# Designing a minibinder against a Dermacoccus Knr4/Smi1-like protein

An acidic surface with exposed hydrophobic side chains poses a double problem: a binder must cover the nonpolar groups without stranding the neighbouring carboxylates, stripped of water and without a partner. Such a site was addressed here with a 94-residue minibinder. The target was a Knr4/Smi1-like domain-containing protein from Dermacoccus, possibly a single domain of it.

Target sequence: MSFTEYFSPDRFDSPATEDDLTHAEEKLGVTFPDDLRAFWLTTATYNGNVHMANGTDGPYLRVLHPSSVTKTGDIVVFGRGEDWDFGVVPGHPTRWVDVERDSGEELSELGATFVGFLESLRNEHAEQDDLFA

Starting binder sequence: SKRNRLLLERIAEFIKFIEENAGDPGKIAKAQAQQSPTGPKIPVNPDKPLSPEYLALLRRIRAEIEAGRIDLSDPADYAWLKSAFAELRDLAAR

Computed backbone of the complex, before any changes:
């Protein structure tokens, strides 16, 4: 349930404030999912590797500061990976997606929660390692 | 999915690069070292020319991808591609 096992706390920045989040939501015309808000209230950014379940380094993930988040159509683009960007589409259910950087086109659905999204990144990383092992 | 197609396209493009530069293993090794950590990890030997068997297998892998015959979500296709890369590793080591 907690996202903290996926991250290196030494890579955390100062927490974002509620005002940072409210300002970003007003700018974009959206309401951020509660689990993404909880992450930003822990750290305003992240730039490092997602940890695998065994504690080894997994895929790269940069979570942007709320002030740097953009929106393409209905997709709130909150992060960047090695090859593509990451977004969230608010709704019931909320959809977490990867997107092509240049076009903003949705490439695939990664999960319904922030932790589900992180697990999808772990699974993709493990599959790529396996393919070339 | 579109992600799987993009991965396959990157594999095919890097294979094409290897074929075009088969006489320059140093250039291939440099290009691979400059790839992102998620880039295709195609086995190469930077110190010697690529064997005809290695190049034939590379060309076959690329042909299967470009023909649209590989679906990474299909377990048989995944296993085939994984086995092909394992064979490339063996050939590169010889």
């Amino acid at each position: 349930m907690s996202f903290t096992e996926y991250f290196s706390p030494d890579r955390f920045d100062s927490p974002a404030t509620e005002d940072d989040l409210t300002h970003a939501e007003e700018k974009l015309g959206v309401t951020f999912p509660d689990d993404l808000r909880a992450f930003w209230l822990t750290t305003a950014t992240y730039n490092g590797n997602v940890h695998m379940a065994n504690g080894t380094d997994g895929p790269y993930l940069r979570v942007l500061h709320p002030s740097s988040v953009t929106k393409t159509g209905d997709i709130v683009v909150f992060g960047r990976g090695e090859d593509w960007d990451f977004g969230v589409v608010p709704g019931h259910p909320t959809r977490w997606v990867d997107v092509e950087r240049d076009s903003g086109e949705e490439l695939s659905e990664l999960g319904a929660t922030f932790v589900g999204f992180l697990e999808s990144l772990r699974n993709e990383h493990a599959e790529q390692d396996d393919l070339f092992a | 999915s579109k992600r799987n197609r993009l991965l396959l396209e990157r594999i095919a493009e890097f294979i094409k690069f290897i074929e075009e530069n088969a006489g320059d293993p140093g250039k291939i090794a440099k290009a691979q070292a400059q790839q992102s950590p998620t880039g295709p990890k195609i086995p190469v030997n930077p110190d010697k020319p690529l064997s005809p068997e290695y190049l034939a297998l590379l060309r076959r892998i690329r042909a299967e991808i470009e023909a649209g015959r590989i679906d990474l979500s299909d377990p048989a296709d995944y296993a085939w591609l994984k086995s092909a890369f394992a064979e490339l590793r063996d050939l590169a080591a010889r």

All structures and binding changes came from a computer model's assessment of predicted interfaces, not from measurement.

The binder's first helix initially lay against target D83, W84 and L107, its fourth helix met the target's C-terminal residues, and a loop reached target E82 and F132. Each variant was built from, and compared with, the best design up to that point, called the reference. Substitutions always refer to the binder.

## 1. K2F

The K2F form of the binder was predicted to grip the target more tightly. In the first helix, K2 had formed a salt bridge with target E105 and touched L107. Phenylalanine gave up the bridge but lay against both target W84 and L107, suggesting that nonpolar cover was worth more here than an ion pair. Nearby contacts also shifted, with binder L7 reaching target Q128 and F132. K2F was carried forward.

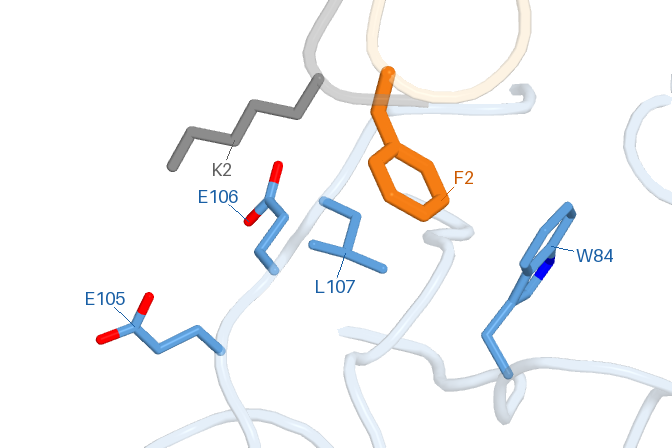
K2F beside target W84, E105 and L107, with the old side chain gray, the new one orange and target residues blue. Throughout, dashed lines are the polar contacts of just the one model drawn; only those that persist from model to model count as bonds in the text.

## 2. R3E

R3E was a large loss for predicted binding. Binder R3 had rested on target W84 while forming salt bridges with D98 and E124. Glutamate kept the tryptophan contact and hydrogen-bonded to target S108, but lost both bridges and brought a negative charge close to D98. Exchanging attraction for repulsion probably explained the result, and R3 was retained.

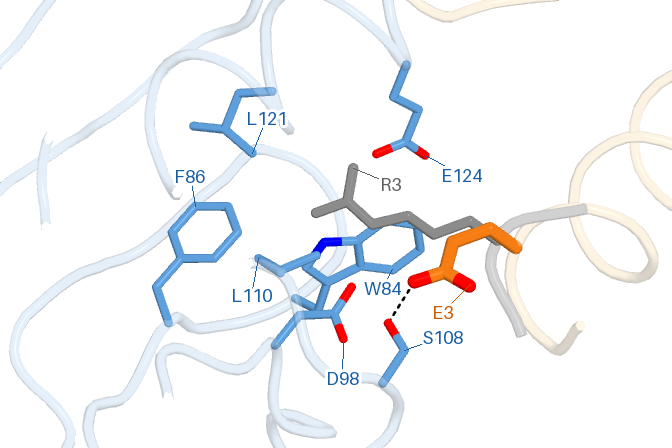
R3E among target W84, D98, S108 and E124.

## 3. K41V+A79R

For the K41V+A79R variant, predicted affinity fell relative to the reference. In the binder's loop, valine touched target F132 as lysine had, while position 79 in the fourth helix made no lasting contact as either residue. A hydrogen bond from binder T38 to target E82 disappeared, but the contacts did not clearly explain the decline. Neither substitution was kept.

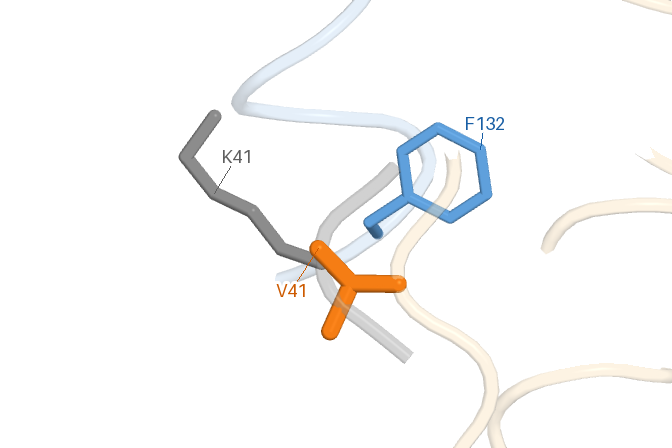
K41V next to target F132.

## 4. N4R+L7F+Y78H

With N4R+L7F+Y78H, modelled binding got better. R4 formed a salt bridge with target E127, where asparagine had made no steady contact. F7 kept leucine's contacts with target Q128 and F132 and added L131. In the fourth helix, H78 lost tyrosine's hydrogen bonds to the target backbone but kept the one to D130, lying against E127, D130 and L131.

Elsewhere, binder K41 gained a salt bridge with target D129, and binder L72 reached L131. Better charge pairing and nonpolar cover both plausibly helped, though no one substitution could be credited. All three entered the reference.

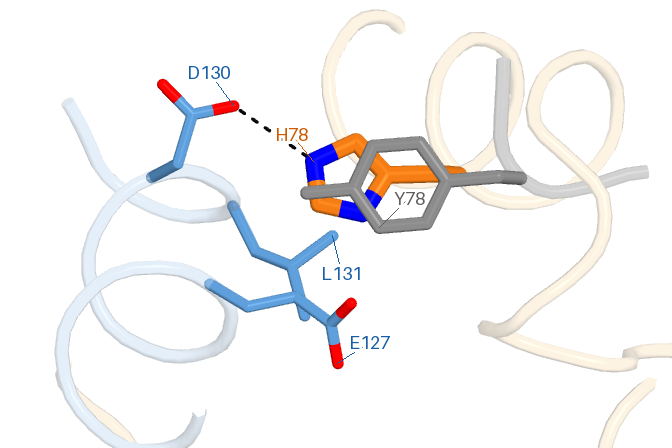
Y78H beside target E127, D130 and L131.

## 5. F7Q+H78Y

The F7Q+H78Y form was predicted to hold the target less tightly. Y78 recovered its hydrogen bonds to the backbone of target E127 and L131, but the polar Q7 only grazed the target where F7 had covered Q128, L131 and F132. Binder L72 also left L131. The restored bonds apparently did not offset the lost nonpolar contact, although the substitutions were not tested separately. The reference stood.

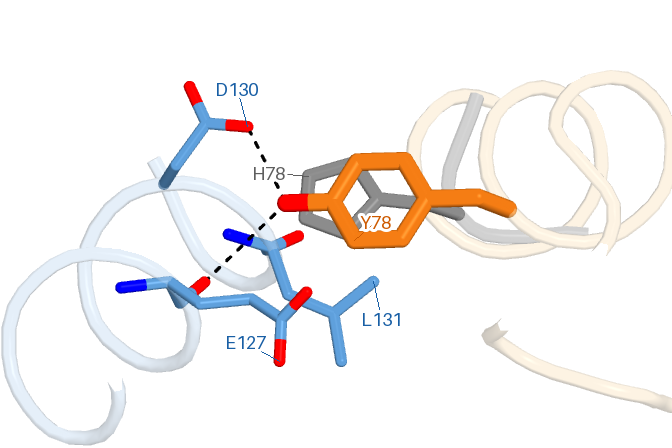
H78Y against target E127, D130 and L131.

## 6. K82E

K82E was a severe loss for computed binding. Binder K82, in the fourth helix, had lain along target D130 and L131 and formed a salt bridge with D130. The variant could not be placed reliably on the target, so its contacts were unknown. Repulsion between the new glutamate and D130 was the likely cause, and lysine stayed.

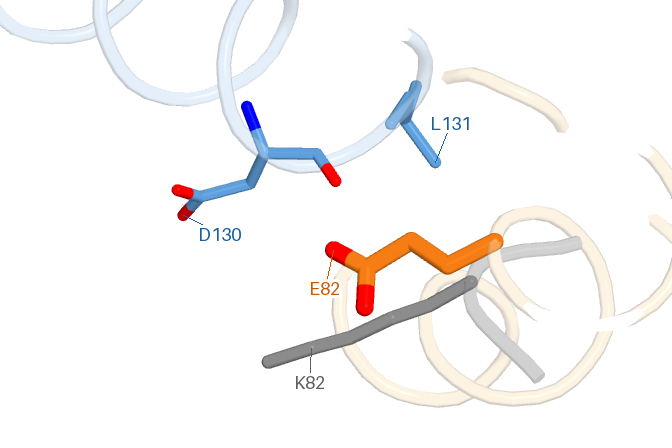
K82E near target D130 and L131.

## 7. F2Y+K41Q

For F2Y+K41Q, expected affinity fell sharply, and no dependable complex emerged. Binder F2 had touched target W84, D98 and L107, while K41 had paired with D129 and rested on F132. Tyrosine added a hydroxyl that might have been awkward to bury, and glutamine removed the charge needed for the salt bridge. Either could have been responsible, and both were discarded.

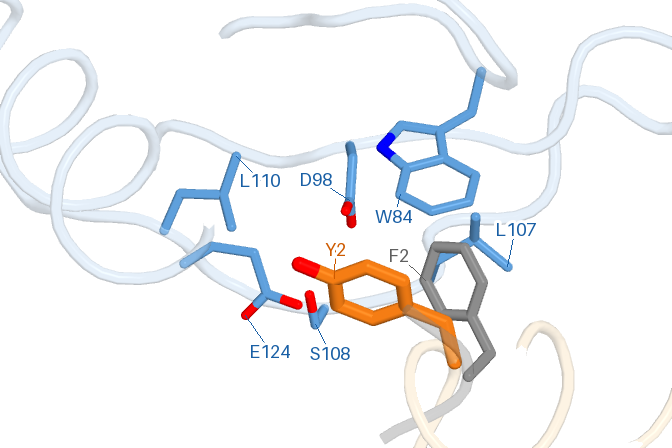
F2Y among target W84, D98 and L107.

## 8. R3M+F85H

With R3M+F85H, predicted binding got much worse, leaving the binder's placement uncertain. Methionine could not reproduce the salt bridges from R3 to target D98 and E124. In the fourth helix, histidine offered a smaller, more polar ring where F85 had covered target L131 and F132. The pair may thus have weakened two separate parts of the interface, and it was rejected.

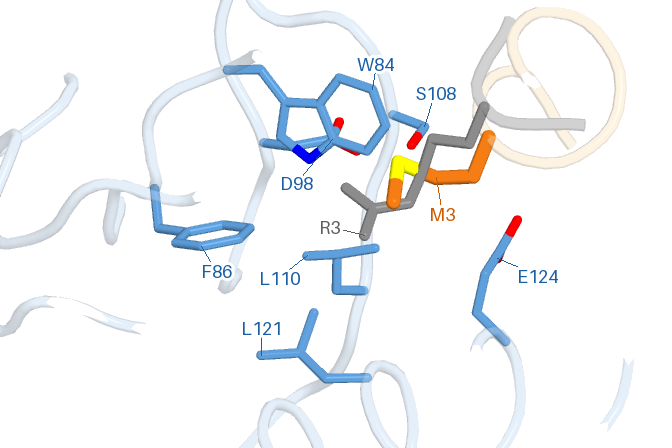
R3M near target W84, D98 and E124.

## 9. K41R+L81H+F85Q

The K41R+L81H+F85Q form was predicted to grip far less tightly and had no trustworthy bound arrangement. Arginine preserved the charge with which K41 had engaged target D129. The other substitutions put polar groups where binder L81 had touched target L131, and F85 both L131 and F132. Loss of this nonpolar cover seemed the likelier cause, though K41R could not be cleared. None was kept.

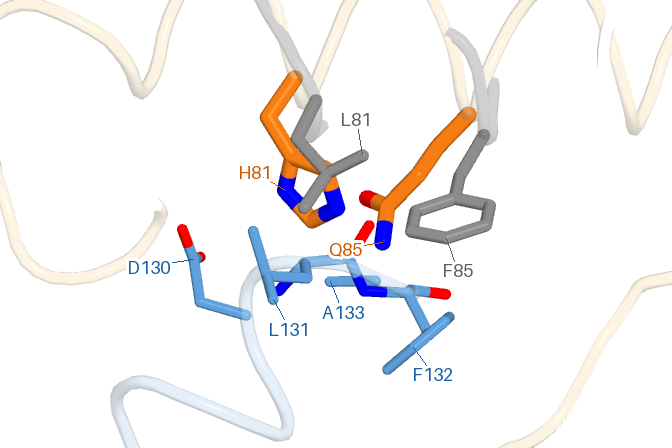
F85Q and L81H near target L131 and F132, with the variant laid onto the earlier design's pose.

## 10. L6M+R10K

L6M+R10K was a gain for predicted binding. In the first helix, L6 had touched target D83 and W84, whereas methionine touched only W84. K10 preserved arginine's salt bridge with D83. The flexible methionine may have fitted the tryptophan better, but no new contact explained the improvement. Both substitutions were carried forward.

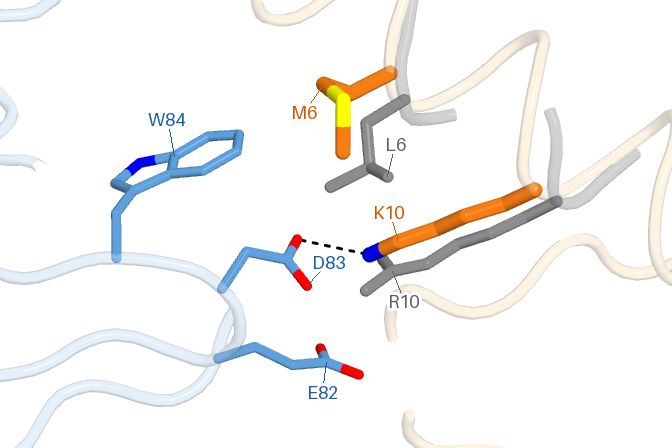
R10K and L6M beside target E82, D83 and W84.

## 11. K30A+T38S

For K30A+T38S, modelled affinity rose relative to the reference. Position 30, in the second helix, had no steady target contact before or after. In the loop, T38 had touched target P59 and hydrogen-bonded to E82, while serine only brushed these and neighbouring residues. Binder R4 settled against target E127, but the contacts left the gain largely unexplained. The pair joined the reference.

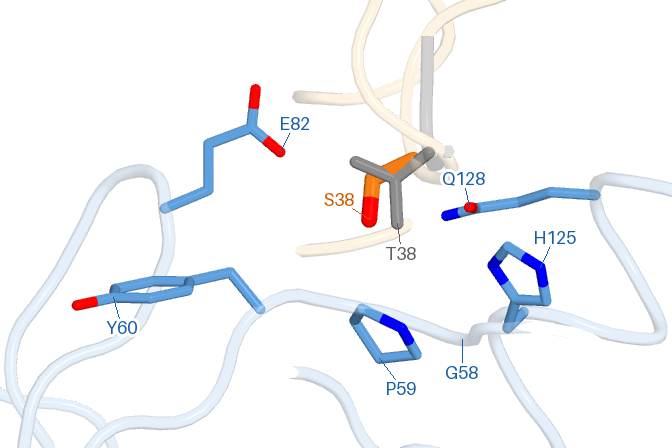
T38S among target P59, Y60, E82, H125 and Q128.

## 12. I11M

With I11M, predicted binding got worse. Binder I11, in the first helix, had sat against target F132, whereas methionine only skimmed L131 and F132. Binder F7 also lost its contact with target L131, and binder P37 with target D57. Because both side chains are nonpolar, the branched shape of isoleucine probably mattered, and it was retained.

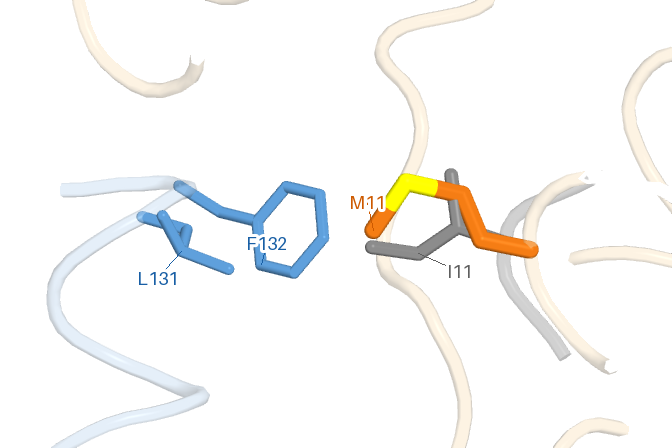
I11M next to target L131 and F132.

## 13. R3H+F7A+I42W

The R3H+F7A+I42W form was expected to grip the target much less tightly. H3 still reached target W84, D98 and E124, but hydrogen bonds replaced the salt bridges. A7 lost phenylalanine's contacts with target Q128, L131 and F132. In the loop, W42 lay against F132, which isoleucine had scarcely reached, while binder K41 lost both D129 and F132. The new aromatic contact apparently could not repay these losses, and the variant was dropped.

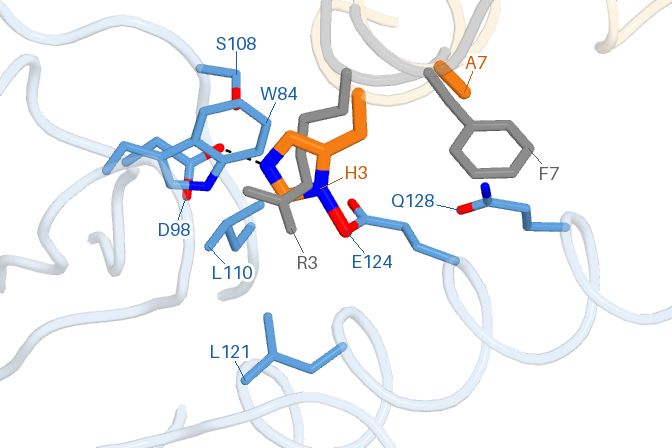
R3H and F7A near target W84, D98, E124 and Q128.

## 14. F2I+H78D

F2I+H78D was a loss for computed binding. I2 preserved phenylalanine's contacts with target W84 and L107. D78, however, only grazed target L131, giving up histidine's contact with E127 and hydrogen bond to D130. Binder F85 also lost L131. An aspartate seemed ill suited to these acidic neighbours, although the smaller side chain at position 2 may have contributed. Neither was adopted.

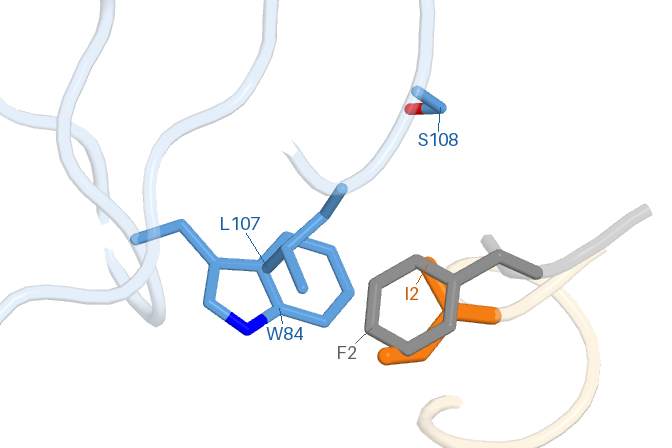
F2I beside target W84 and L107.

## 15. K10H+L81F

For K10H+L81F, predicted affinity fell steeply, and the binder could not be positioned with confidence. Histidine, usually uncharged, was a doubtful replacement for K10 in its salt bridge with target D83. Phenylalanine kept position 81 nonpolar but may have crowded the space where leucine had met target L131. The effects could not be separated, and the reference was unchanged.

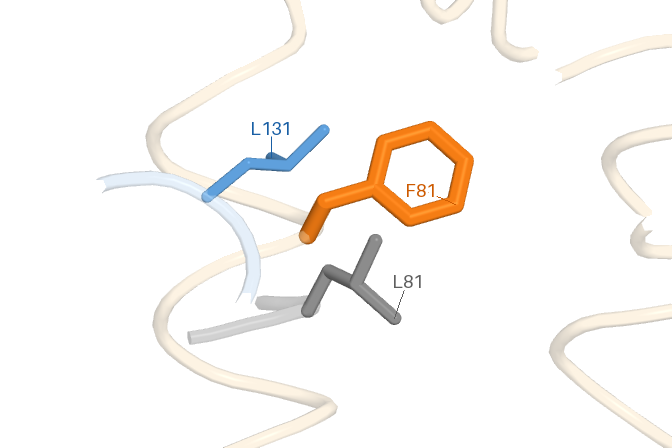
L81F next to target L131.

## 16. I42W+L72S+H78L

With I42W+L72S+H78L, modelled binding got far worse, and no reliable complex was obtained. Tryptophan added bulk where binder I42 had lightly touched target F132. Serine removed the nonpolar loop side chain that had met target L131, and leucine could not supply the hydrogen bond from H78 to target D130. Any of these might have disturbed the fit, and all were set aside.

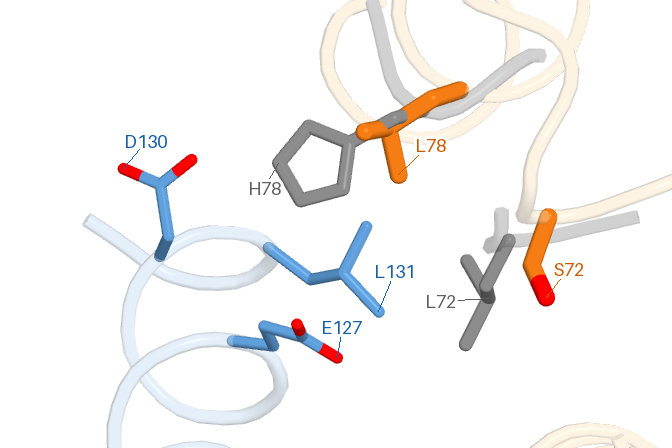
H78L and L72S near target E127, D130 and L131.

## 17. K41E

The K41E form was predicted to hold the target far less tightly, with no credible bound position. Binder K41 had combined a salt bridge to target D129 with contact against F132. Glutamate would have faced that aspartate with a like charge, so repulsion was a reasonable inference from this single substitution. K41 was retained.

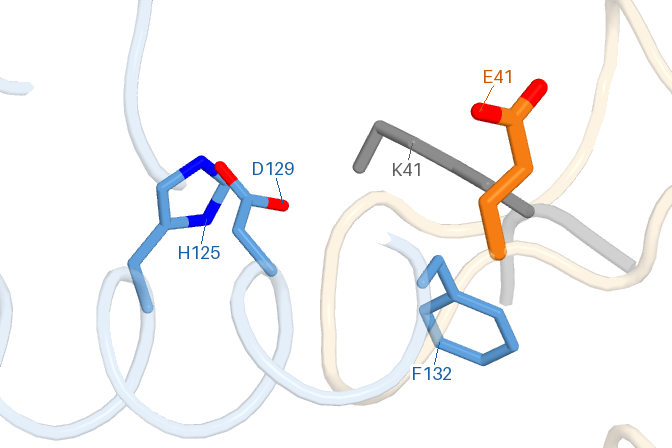
K41E near target H125, D129 and F132, with the variant laid onto the earlier design's pose.

## 18. P37L+K82L+F85Y

P37L+K82L+F85Y was a large loss for predicted binding, and its contacts could not be assigned. Replacing binder P37, which had touched target D57, may have loosened the loop. L82 lacked the charge to pair with target D130, and Y85 added a hydroxyl where phenylalanine had covered target L131 and F132. No single cause could be identified, and the variant was rejected.

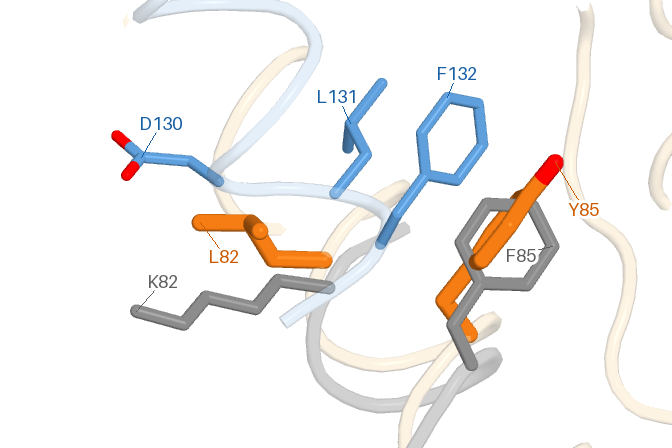
K82L and F85Y beside target D130, L131 and F132.

## 19. K41V+H78R

For K41V+H78R, computed affinity fell far below that of the reference. V41 still touched target F132 but lost the salt bridge to D129. R78 formed a salt bridge with target D130 and a hydrogen bond to the E127 backbone, yet gave up histidine's close fit against E127 and L131. Binder F85 also left L131. The new ion pair apparently did not compensate, and neither substitution was kept.

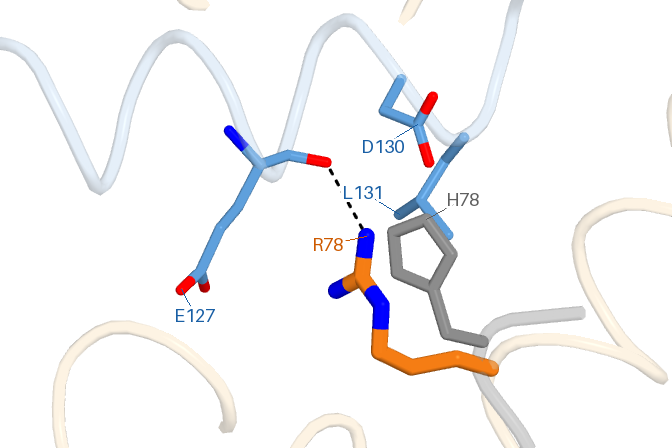
H78R against target E127, D130 and L131.

## The final design

The best design was variant 11, carrying K2F+N4R+L6M+L7F+R10K+K30A+T38S+Y78H. It was predicted to bind far better than the starting design, with a confidently modelled interface.

Final binder sequence: SFRRRMFLEKIAEFIKFIEENAGDPGKIAAAQAQQSPSGPKIPVNPDKPLSPEYLALLRRIRAEIEAGRIDLSDPADHAWLKSAFAELRDLAAR

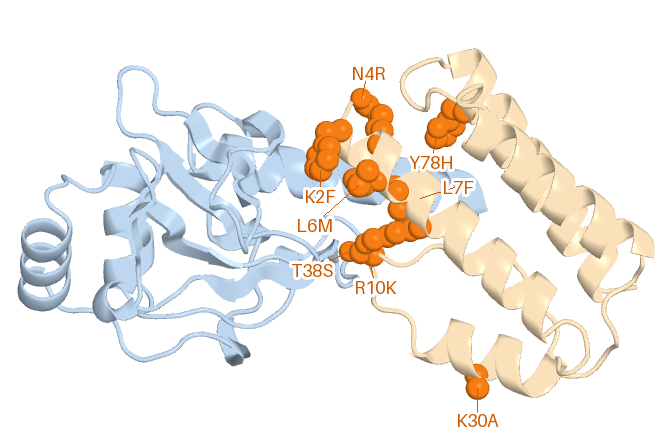
The whole final complex, with the target pale blue, the binder pale orange and side chains that differ from the start shown as orange spheres.

## What this target wants from a binder

The predictions favored nonpolar cover for two patches. Binder F2 covered target W84 and L107, with M6 also on W84. Binder F7, I11, P40, L72, L81 and F85 surrounded target L131 and F132. Single substitutions supported phenylalanine over lysine at position 2 and isoleucine over methionine at position 11.

Around these patches, the predictions favored positive side chains matched to particular target carboxylates: R3 with D98 and E124, K41 with D129, and K82 with D130. Binder R4 with target E127 and K10 with D83 followed the same pattern, though neither was tested alone. H78, also never varied alone, combined a hydrogen bond to target D130 with contact against L131.

The clearest thing to avoid was negative charge at binder position 3, 41 or 82, where glutamate alone caused a large predicted loss. Variants with smaller or more polar residues at 7, 72, 81 or 85 also fared poorly, though always alongside other substitutions. Overall, the predictions favored salt bridges that accompanied a close nonpolar fit over those gained at its expense.